# Fitting a nanobody to the helical face of a toxin

A tryptophan sits on a helix of the target, a toxin, with aromatic and acidic side chains for neighbours. The site continues across a leucine-rich patch to a loop near the start of the chain, which may be just one domain of the protein.

Target sequence: MANYKLTNKAVQDLTNIWDYTFDKWSEDQADKYYNLLLDTCRDIANNPKLGKNYEGVRPDLFGLKTNRHIVFYRKLDDSIVEITRILHDRMDLKNRISE

Starting nanobody (VHH): QVQLQESGGGLVQAGGSLRLSCAASGRGSSLAVMGWYRQAPGKEREFVATITSDGSTNYADSVKGRFTISRDNAKNTVYLQMNSLKPEDTAVYYCAAARPFYGLSVELLRQLMQYWGQGTQVTVSS

The two are predicted to dock like this:
């Protein structure tokens, strides 16, 4: 069993971040940042208490910031973490999370 | 945007062989992992095989010893050689690809497959 799951939206967020980083900098930087975000997902799965509570945005929502992005997650009943979104820290979080 | 295009499907008698190809094109089309999934009518899409850019392979138990995955990194193309085909191999075969991910598990890799082809039909008659 995987330590964490990703929603379809979270996978799309990762893809968009890779594309942006590729356009702005390079393929090497895009690959590195993409994997940094996945390392953050693994860290959350190993210790779900790492993130802060984002209850003002949505009940039972947690987030852990990595560089300029926040990895959002919720704790599932079977001790699995679900990565729900990966959003830039300057985005309208309340609007984007309700999408 | 990366695009995946499958080819090589068709009708073949049981015991026969087919070779599927999948070419990746577009910006950033040098992908770390490429592979094949299949979906029979009325069933869930299932894993068949994956290959990393460094050549490491993984296969579903149902195809080990009969199917061989390979890739040509210069052409951004992945191949599936299917030998000793059985009627239960009948399905739509989908090419899939993912960006680099270190420490791959089969389940996590399935979730991280970001790019999918439209599929090619393989029909194995008895």

Nothing here is measured in a laboratory: the structures are predicted, and each effect is judged from the computed interface. Numbering runs sequentially along each chain and follows no antibody scheme.

The starting binder, which is the first current lead, meets target Trp18 and most of the site through its CDR3 loop, while CDR1 reaches target Phe22 and Asp23. Every mutation is made in the binder, on the current lead.

## Trial 1: leucine 108 to methionine, tyrosine 115 to tryptophan

In CDR3, Leu108 rests against target Tyr4, and Tyr115 against target Thr15. With methionine and tryptophan in their places, predicted affinity is essentially unchanged, and the current lead stays. Both replacements keep the same partners, suggesting some latitude in shape. Elsewhere, binder Gln1 gains a hydrogen bond to target Asp19, while contacts with target Arg42 and Lys5 disappear.

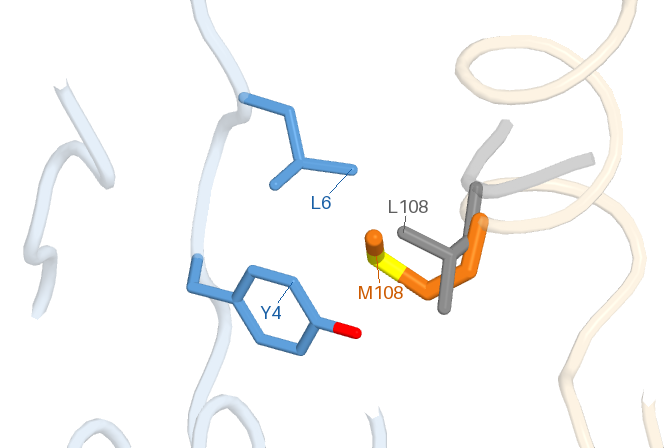
Leucine 108 to methionine beside target Tyr4 and Leu6, with the old side chain gray, the new one orange and target residues blue. The close-ups each come from a single predicted structure, whose polar contacts are dashed; the description keeps to bonds found in a majority of the models.

## Trial 2: arginine 99 to glycine

Arg99 of CDR3 lies against target Trp18 and Tyr34. Removing its side chain is predicted to impair binding, and the binder can no longer be placed reliably. Arginine's long stem and flat, charged tip suit aromatic rings, so losing that fit is a likely cause.

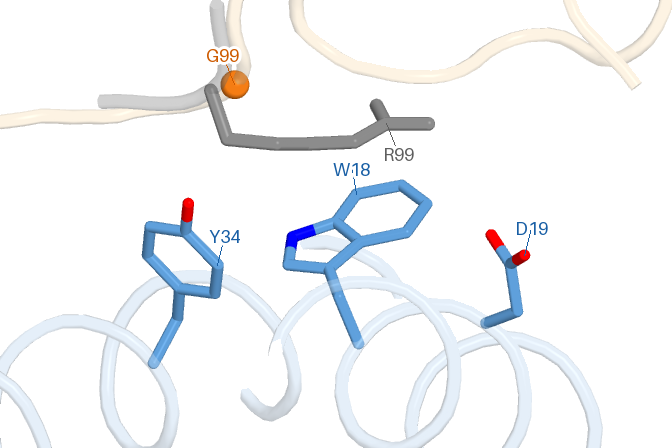
Arginine 99 to glycine, near target Trp18, Asp19 and Tyr34.

## Trial 3: leucine 109 to isoleucine

Leu109 of CDR3 has no lasting contact with the target. Isoleucine leaves predicted affinity about level. It makes no steady contact either, although other loop residues gain contacts with target Tyr34 and lose some with Asp31, Asn35 and Leu38.

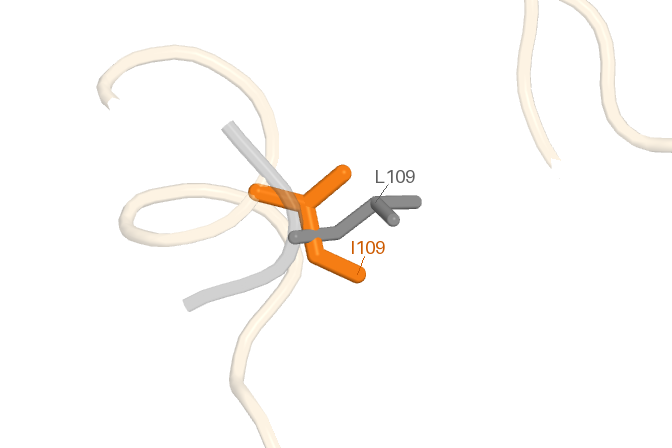
Leucine 109 to isoleucine, with no target residue close enough to draw.

## Trial 4: leucine 112 to histidine

Leu112 of CDR3 nestles against target Leu6 and Leu38. Histidine is expected to make little difference to affinity. Its more polar ring keeps only the Leu6 contact, and a new hydrogen bond from binder Gln114 to target Tyr34 may compensate.

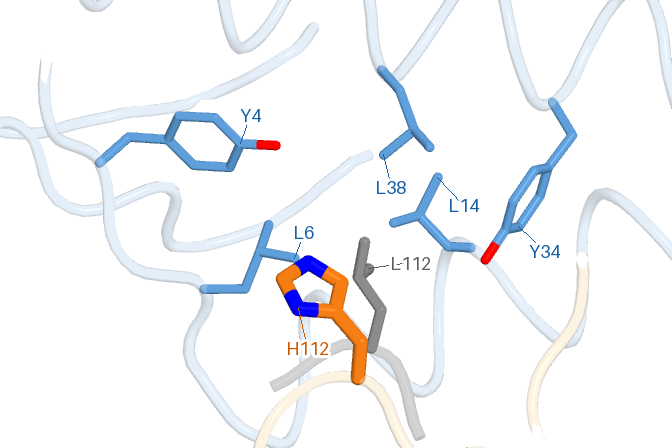
Leucine 112 to histidine, among target Leu6, Tyr34 and Leu38.

## Trial 5: proline 100 to tryptophan

Pro100 of CDR3 touches target Asp31 and forms a backbone hydrogen bond with Asn35. Predicted affinity holds steady with tryptophan. The pose is uncertain, however, so contacts cannot explain how the large ring is accommodated.

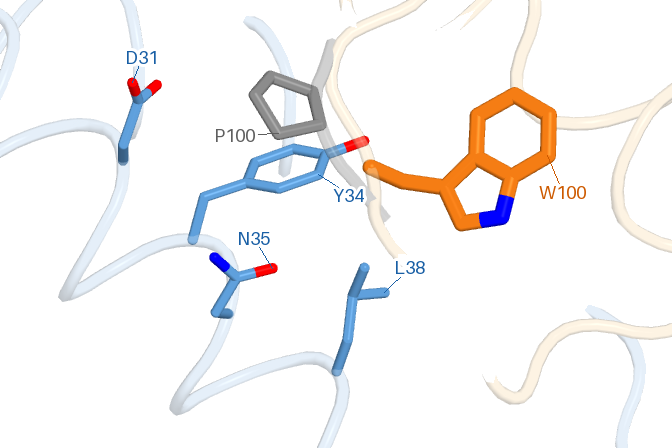
Proline 100 to tryptophan, near target Asp31, Tyr34 and Asn35.

## Trial 6: arginine 99 to tyrosine, leucine 112 to phenylalanine

Aromatic rings replace the arginine on target Trp18 and Tyr34 and the leucine on target Leu6 and Leu38. Predicted affinity decreases, and no dependable pose emerges. Lost charge or added bulk could be responsible, but the two mutations cannot be separated.

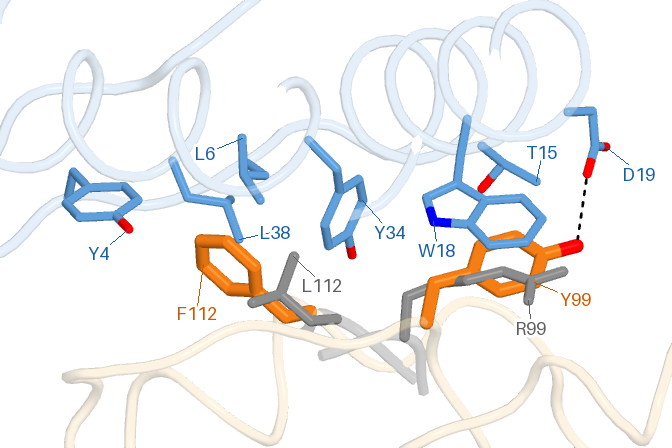
Arginine 99 to tyrosine and leucine 112 to phenylalanine, with target Leu6, Trp18, Tyr34 and Leu38.

## Trial 7: glutamine 111 to lysine

Gln111 of CDR3 leans on target Lys5 and hydrogen-bonds to the backbone of Leu6. Lysine is predicted to neither improve nor impair binding. The binder's placement is unsure, leaving the fate of that bond unknown.

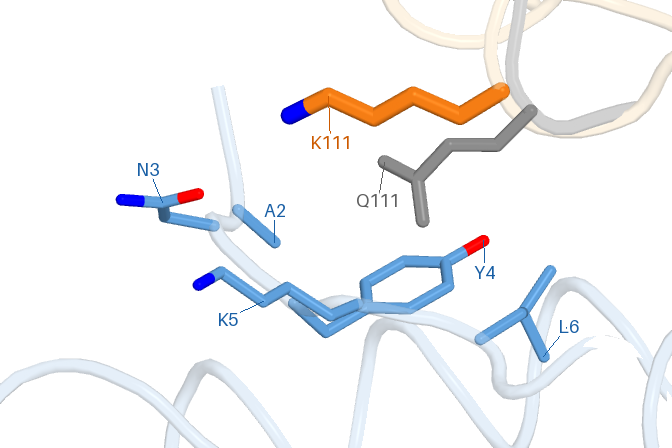
Glutamine 111 to lysine, beside target Tyr4, Lys5 and Leu6.

## Trial 8: glutamine 111 to methionine

The same glutamine, on target Lys5 and Leu6, gives way to a nonpolar chain of similar length. Predicted affinity scarcely moves, and the pose is again unresolved. Methionine lacks the amide, which hints that its hydrogen bond is dispensable in this design.

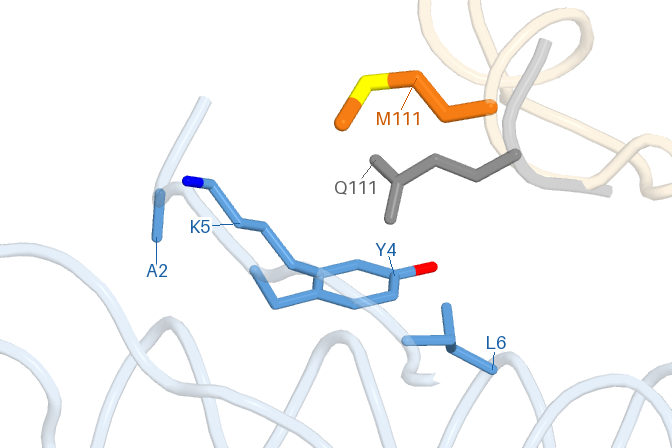
Glutamine 111 to methionine, beside target Tyr4, Lys5 and Leu6.

## Trial 9: arginine 27 to tyrosine, leucine 108 to methionine

Arg27 of CDR1 lies on target Phe22 and forms a salt bridge with Asp23, while binder Leu108 meets target Tyr4. Together the mutations are expected to reduce affinity, and they yield no trustworthy pose. Since methionine is tolerated in trial 1, suspicion falls on tyrosine, which cannot form the salt bridge.

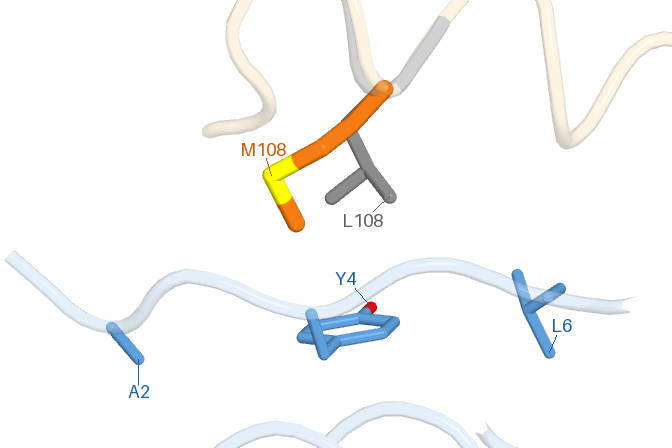
Leucine 108 to methionine, near target Ala2, Tyr4 and Leu6.

## Trial 10: glutamine 114 to lysine

Gln114 of CDR3 hydrogen-bonds to target Thr15 and touches Tyr34. With lysine, predicted affinity increases, and this variant becomes the current lead.

Lys114 lies along target Thr15 and forms a salt bridge with Asp19. Binder Arg99 gains salt bridges to target Glu27 and Asp31, although binder Tyr115 leaves Thr15. Better charge pairing with this acidic surface probably accounts for the gain.

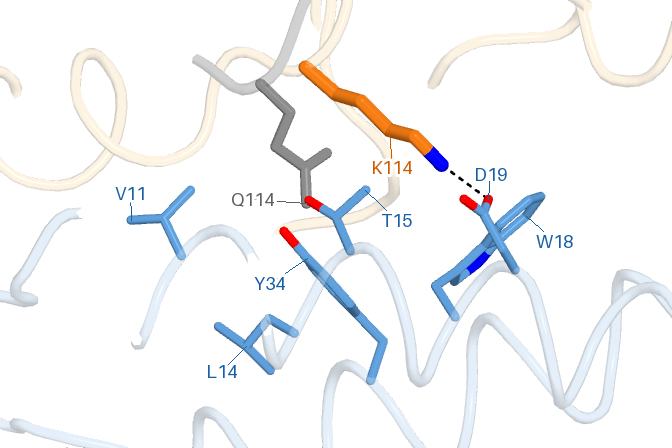
Glutamine 114 to lysine, near target Thr15, Asp19 and Tyr34.

## Trial 11: lysine 114 to glycine

Glycine removes the side chain that now reaches target Thr15 and Asp19. The mutation is predicted to improve binding and passes into the current lead.

Gly114 only grazes target Val11, Gln12 and Thr15, and binder Arg99 loses its new salt bridges. Binder Ser29, however, gains hydrogen bonds to target Glu27, and binder Tyr102 gains a backbone hydrogen bond to target Asn35. Glycine's small size and backbone freedom may let both loops settle in a way that outweighs the lost charge pairs.

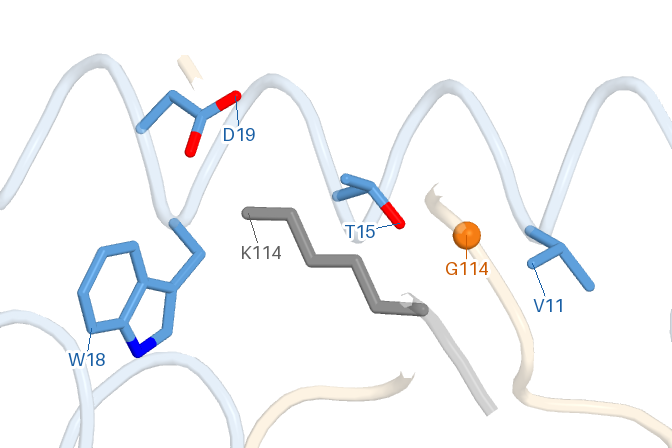
Lysine 114 to glycine, near target Val11, Thr15 and Asp19.

## Trial 12: arginine 99 to leucine, methionine 113 to valine

Arg99 still covers target Trp18 and Tyr34, whereas Met113 of CDR3 just brushes target Val11. Predicted affinity decreases sharply with this pair, and the complex has no reliable arrangement. Trial 2 makes the missing arginine a plausible cause, though branched valine could also disturb the loop.

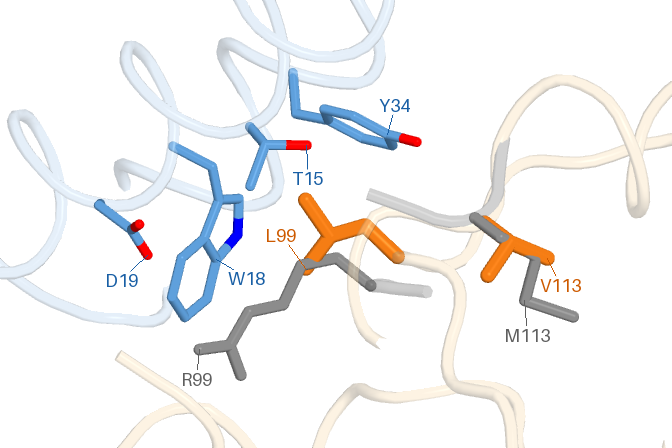
Arginine 99 to leucine and methionine 113 to valine, with target Trp18 and Tyr34.

## Trial 13: glycine 28 to arginine

Gly28 of CDR1 makes glancing contact with target Phe22 and Glu27. Arginine here is expected to reduce affinity. It finds no steady partner despite the nearby acid, and binder Ser29 loses its backbone hydrogen bond to target Glu27. The loop may need glycine to hold that geometry.

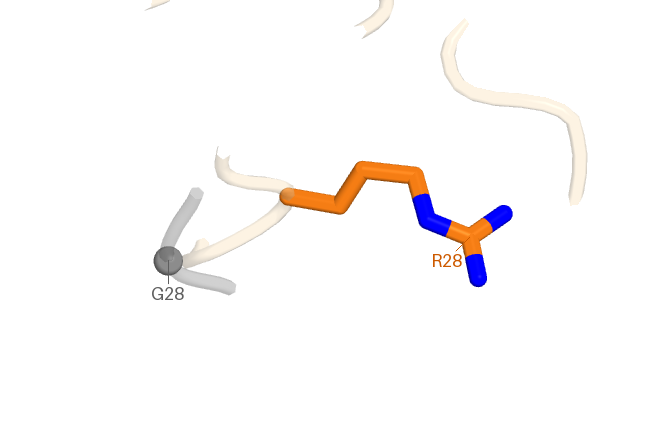
Glycine 28 to arginine, with the old binder laid onto the new pose and no target residue close enough to draw.

## Trial 14: arginine 99 to asparagine, tyrosine 102 to valine

Arg99 contacts target Trp18 and Tyr34, and Tyr102 of CDR3 meets target Asn35 through packing and a backbone hydrogen bond. Shrinking both is predicted to impair binding. Asn99 still touches both rings, Val102 keeps only the backbone bond, and binder Ser29 releases target Glu27. Either mutation could underlie the decline.

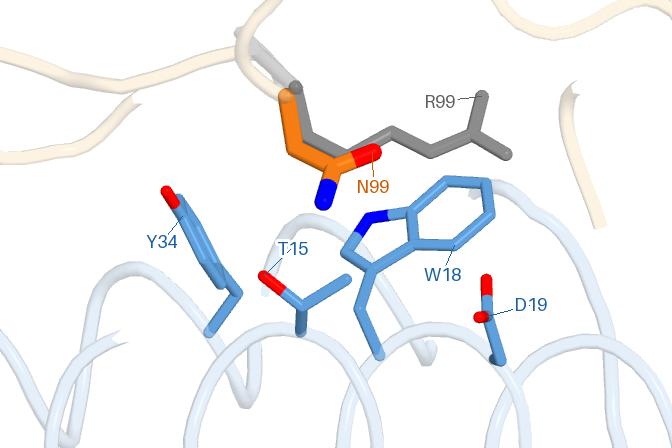
Arginine 99 to asparagine, near target Trp18, Asp19 and Tyr34.

## Trial 15: tyrosine 115 to phenylalanine

In the current lead, Tyr115 rests on target Thr15 and Asp19 and hydrogen-bonds to the latter. Without its hydroxyl, predicted affinity decreases. Phe115 holds no steady contact, and the binder also loses its Ser29 bonds to target Glu27 and its Phe101 contact with target Leu38. A hydrogen-bond donor probably anchors the ring; the tryptophan tolerated in trial 1 also carries one, though in a different background.

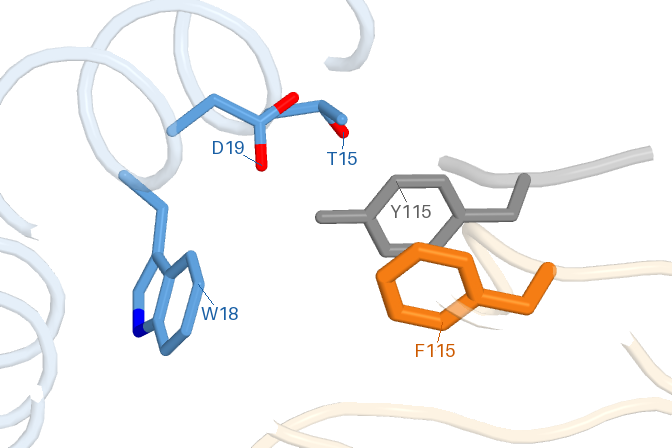
Tyrosine 115 to phenylalanine, beside target Thr15, Trp18 and Asp19.

## Trial 16: arginine 27 to glutamate, leucine 112 to aspartate

Arg27 engages target Phe22 and Asp23, and Leu112 sits on target Leu6 and Leu38. The two acids are expected to reduce affinity greatly, with no credible pose to inspect. Glutamate would plausibly repel Asp23, while aspartate would bring charge into a nonpolar patch.

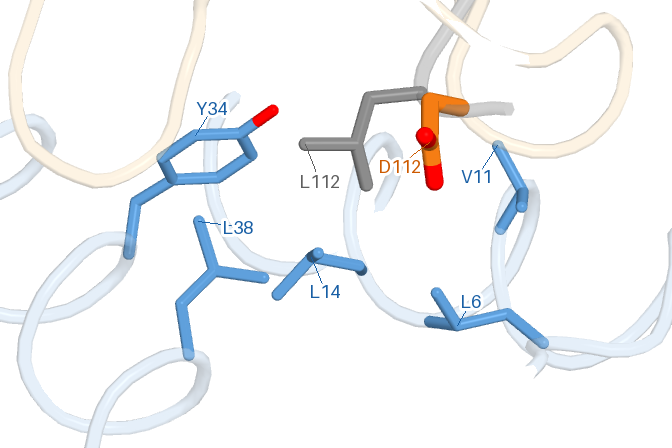
Leucine 112 to aspartate, with the variant laid onto the earlier design's pose near target Leu6, Leu14 and Leu38.

## Trial 17: glutamine 111 to aspartate, glycine 114 to serine

Gln111 bonds to the backbone of target Leu6, and Gly114 skims target Val11, Gln12 and Thr15. This pair is predicted to impair binding severely and leaves the pose undetermined. Aspartate's short reach or negative charge may be unsuitable where lysine and methionine are tolerated, or serine may cancel glycine's advantage.

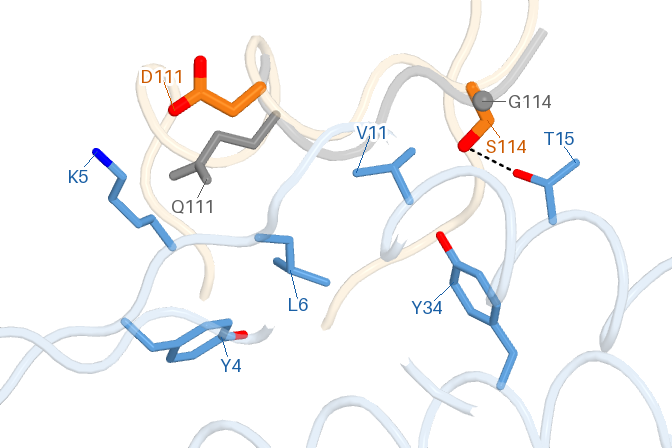
Glutamine 111 to aspartate and glycine 114 to serine, with target Lys5, Leu6, Val11 and Thr15.

## Trial 18: phenylalanine 101 to tyrosine, leucine 108 to isoleucine

Phe101 of CDR3 presses on target Leu38, and Leu108 on target Tyr4. The mutations are expected to enhance affinity, and both enter the current lead. Each new residue keeps its predecessor's partner, while binder Gln111 now also rests against target Leu6. A subtly better fit seems likely, but neither mutation can be credited alone.

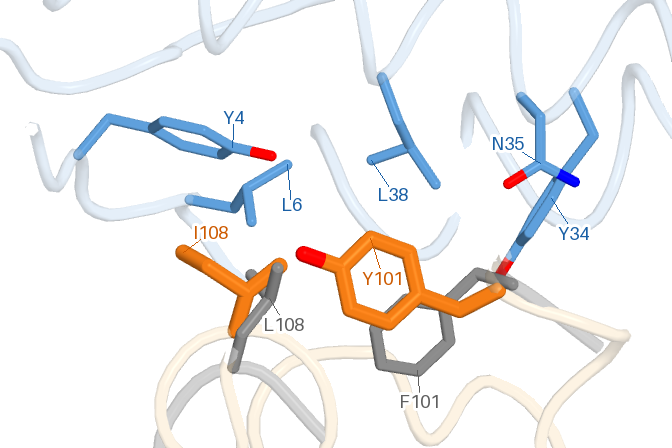
Phenylalanine 101 to tyrosine and leucine 108 to isoleucine, with target Tyr4, Leu6 and Leu38.

## Trial 19: glycine 28 to asparagine, tyrosine 115 to threonine

Gly28 lightly meets target Trp18, Phe22 and Glu27, while Tyr115 holds target Thr15 and Asp19. Predicted affinity decreases steeply when both are replaced. Neither new residue keeps a steady contact, and a fresh salt bridge from binder Arg27 to target Asp19 apparently cannot compensate. Trials 13 and 15 suggest that both mutations contribute.

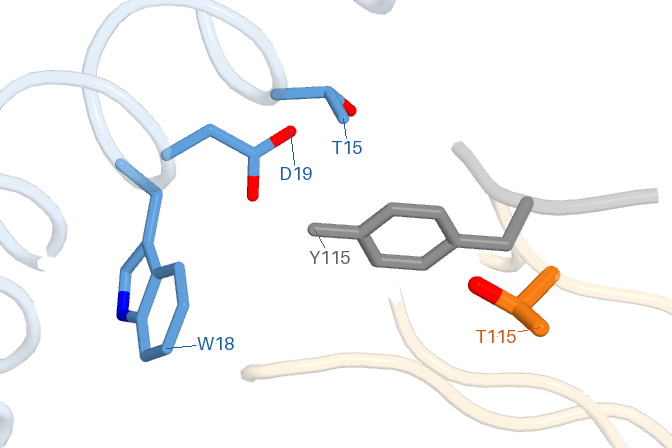
Tyrosine 115 to threonine, near target Thr15, Trp18 and Asp19.

## What the target asks of a binder

The best design comes from trial 18 and carries Tyr101, Ile108 and Gly114. Its predicted binding is far better than that of the starting nanobody, although the modelled interface is only moderately certain.

Final sequence: QVQLQESGGGLVQAGGSLRLSCAASGRGSSLAVMGWYRQAPGKEREFVATITSDGSTNYADSVKGRFTISRDNAKNTVYLQMNSLKPEDTAVYYCAAARPYYGLSVEILRQLMGYWGQGTQVTVSS

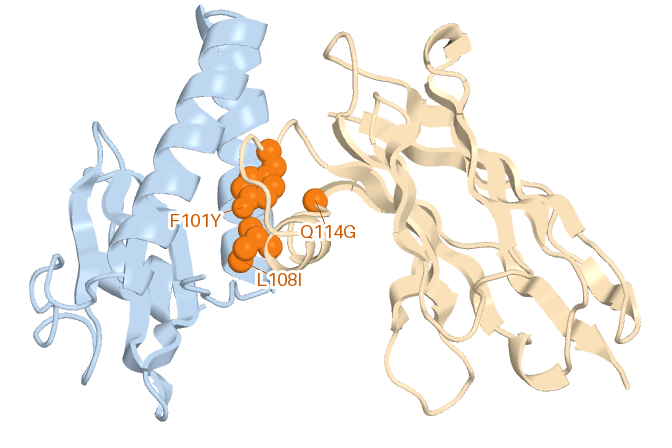
The final complex, with the target pale blue, the binder pale orange and side chains that differ from the start as orange spheres.

The predictions favor arginine where the target mixes rings with acids: binder Arg99 against target Trp18, Tyr34 and Asp19, and binder Arg27 against target Phe22 and Asp23. They also favor nonpolar surface from binder Tyr101 and Leu112 on target Leu38, and from binder Ile108 on target Tyr4.

Hydrogen bonds complete the modelled interface, joining binder Tyr115 to target Asp19, binder Ser29 to target Glu27, and the backbone of binder Pro100 and Tyr102 to target Asn35. Binder Gln111 bonds to the backbone of target Leu6 but appears more replaceable. Glycine is preferred at binder positions 28 and 114, probably for the loop shapes it permits.

The predictions disfavor removing the Arg99 side chain, enlarging Gly28 or stripping the hydroxyl from Tyr115. On the weaker evidence of paired mutations, they also discourage acidic residues at binder positions 27, 111 and 112.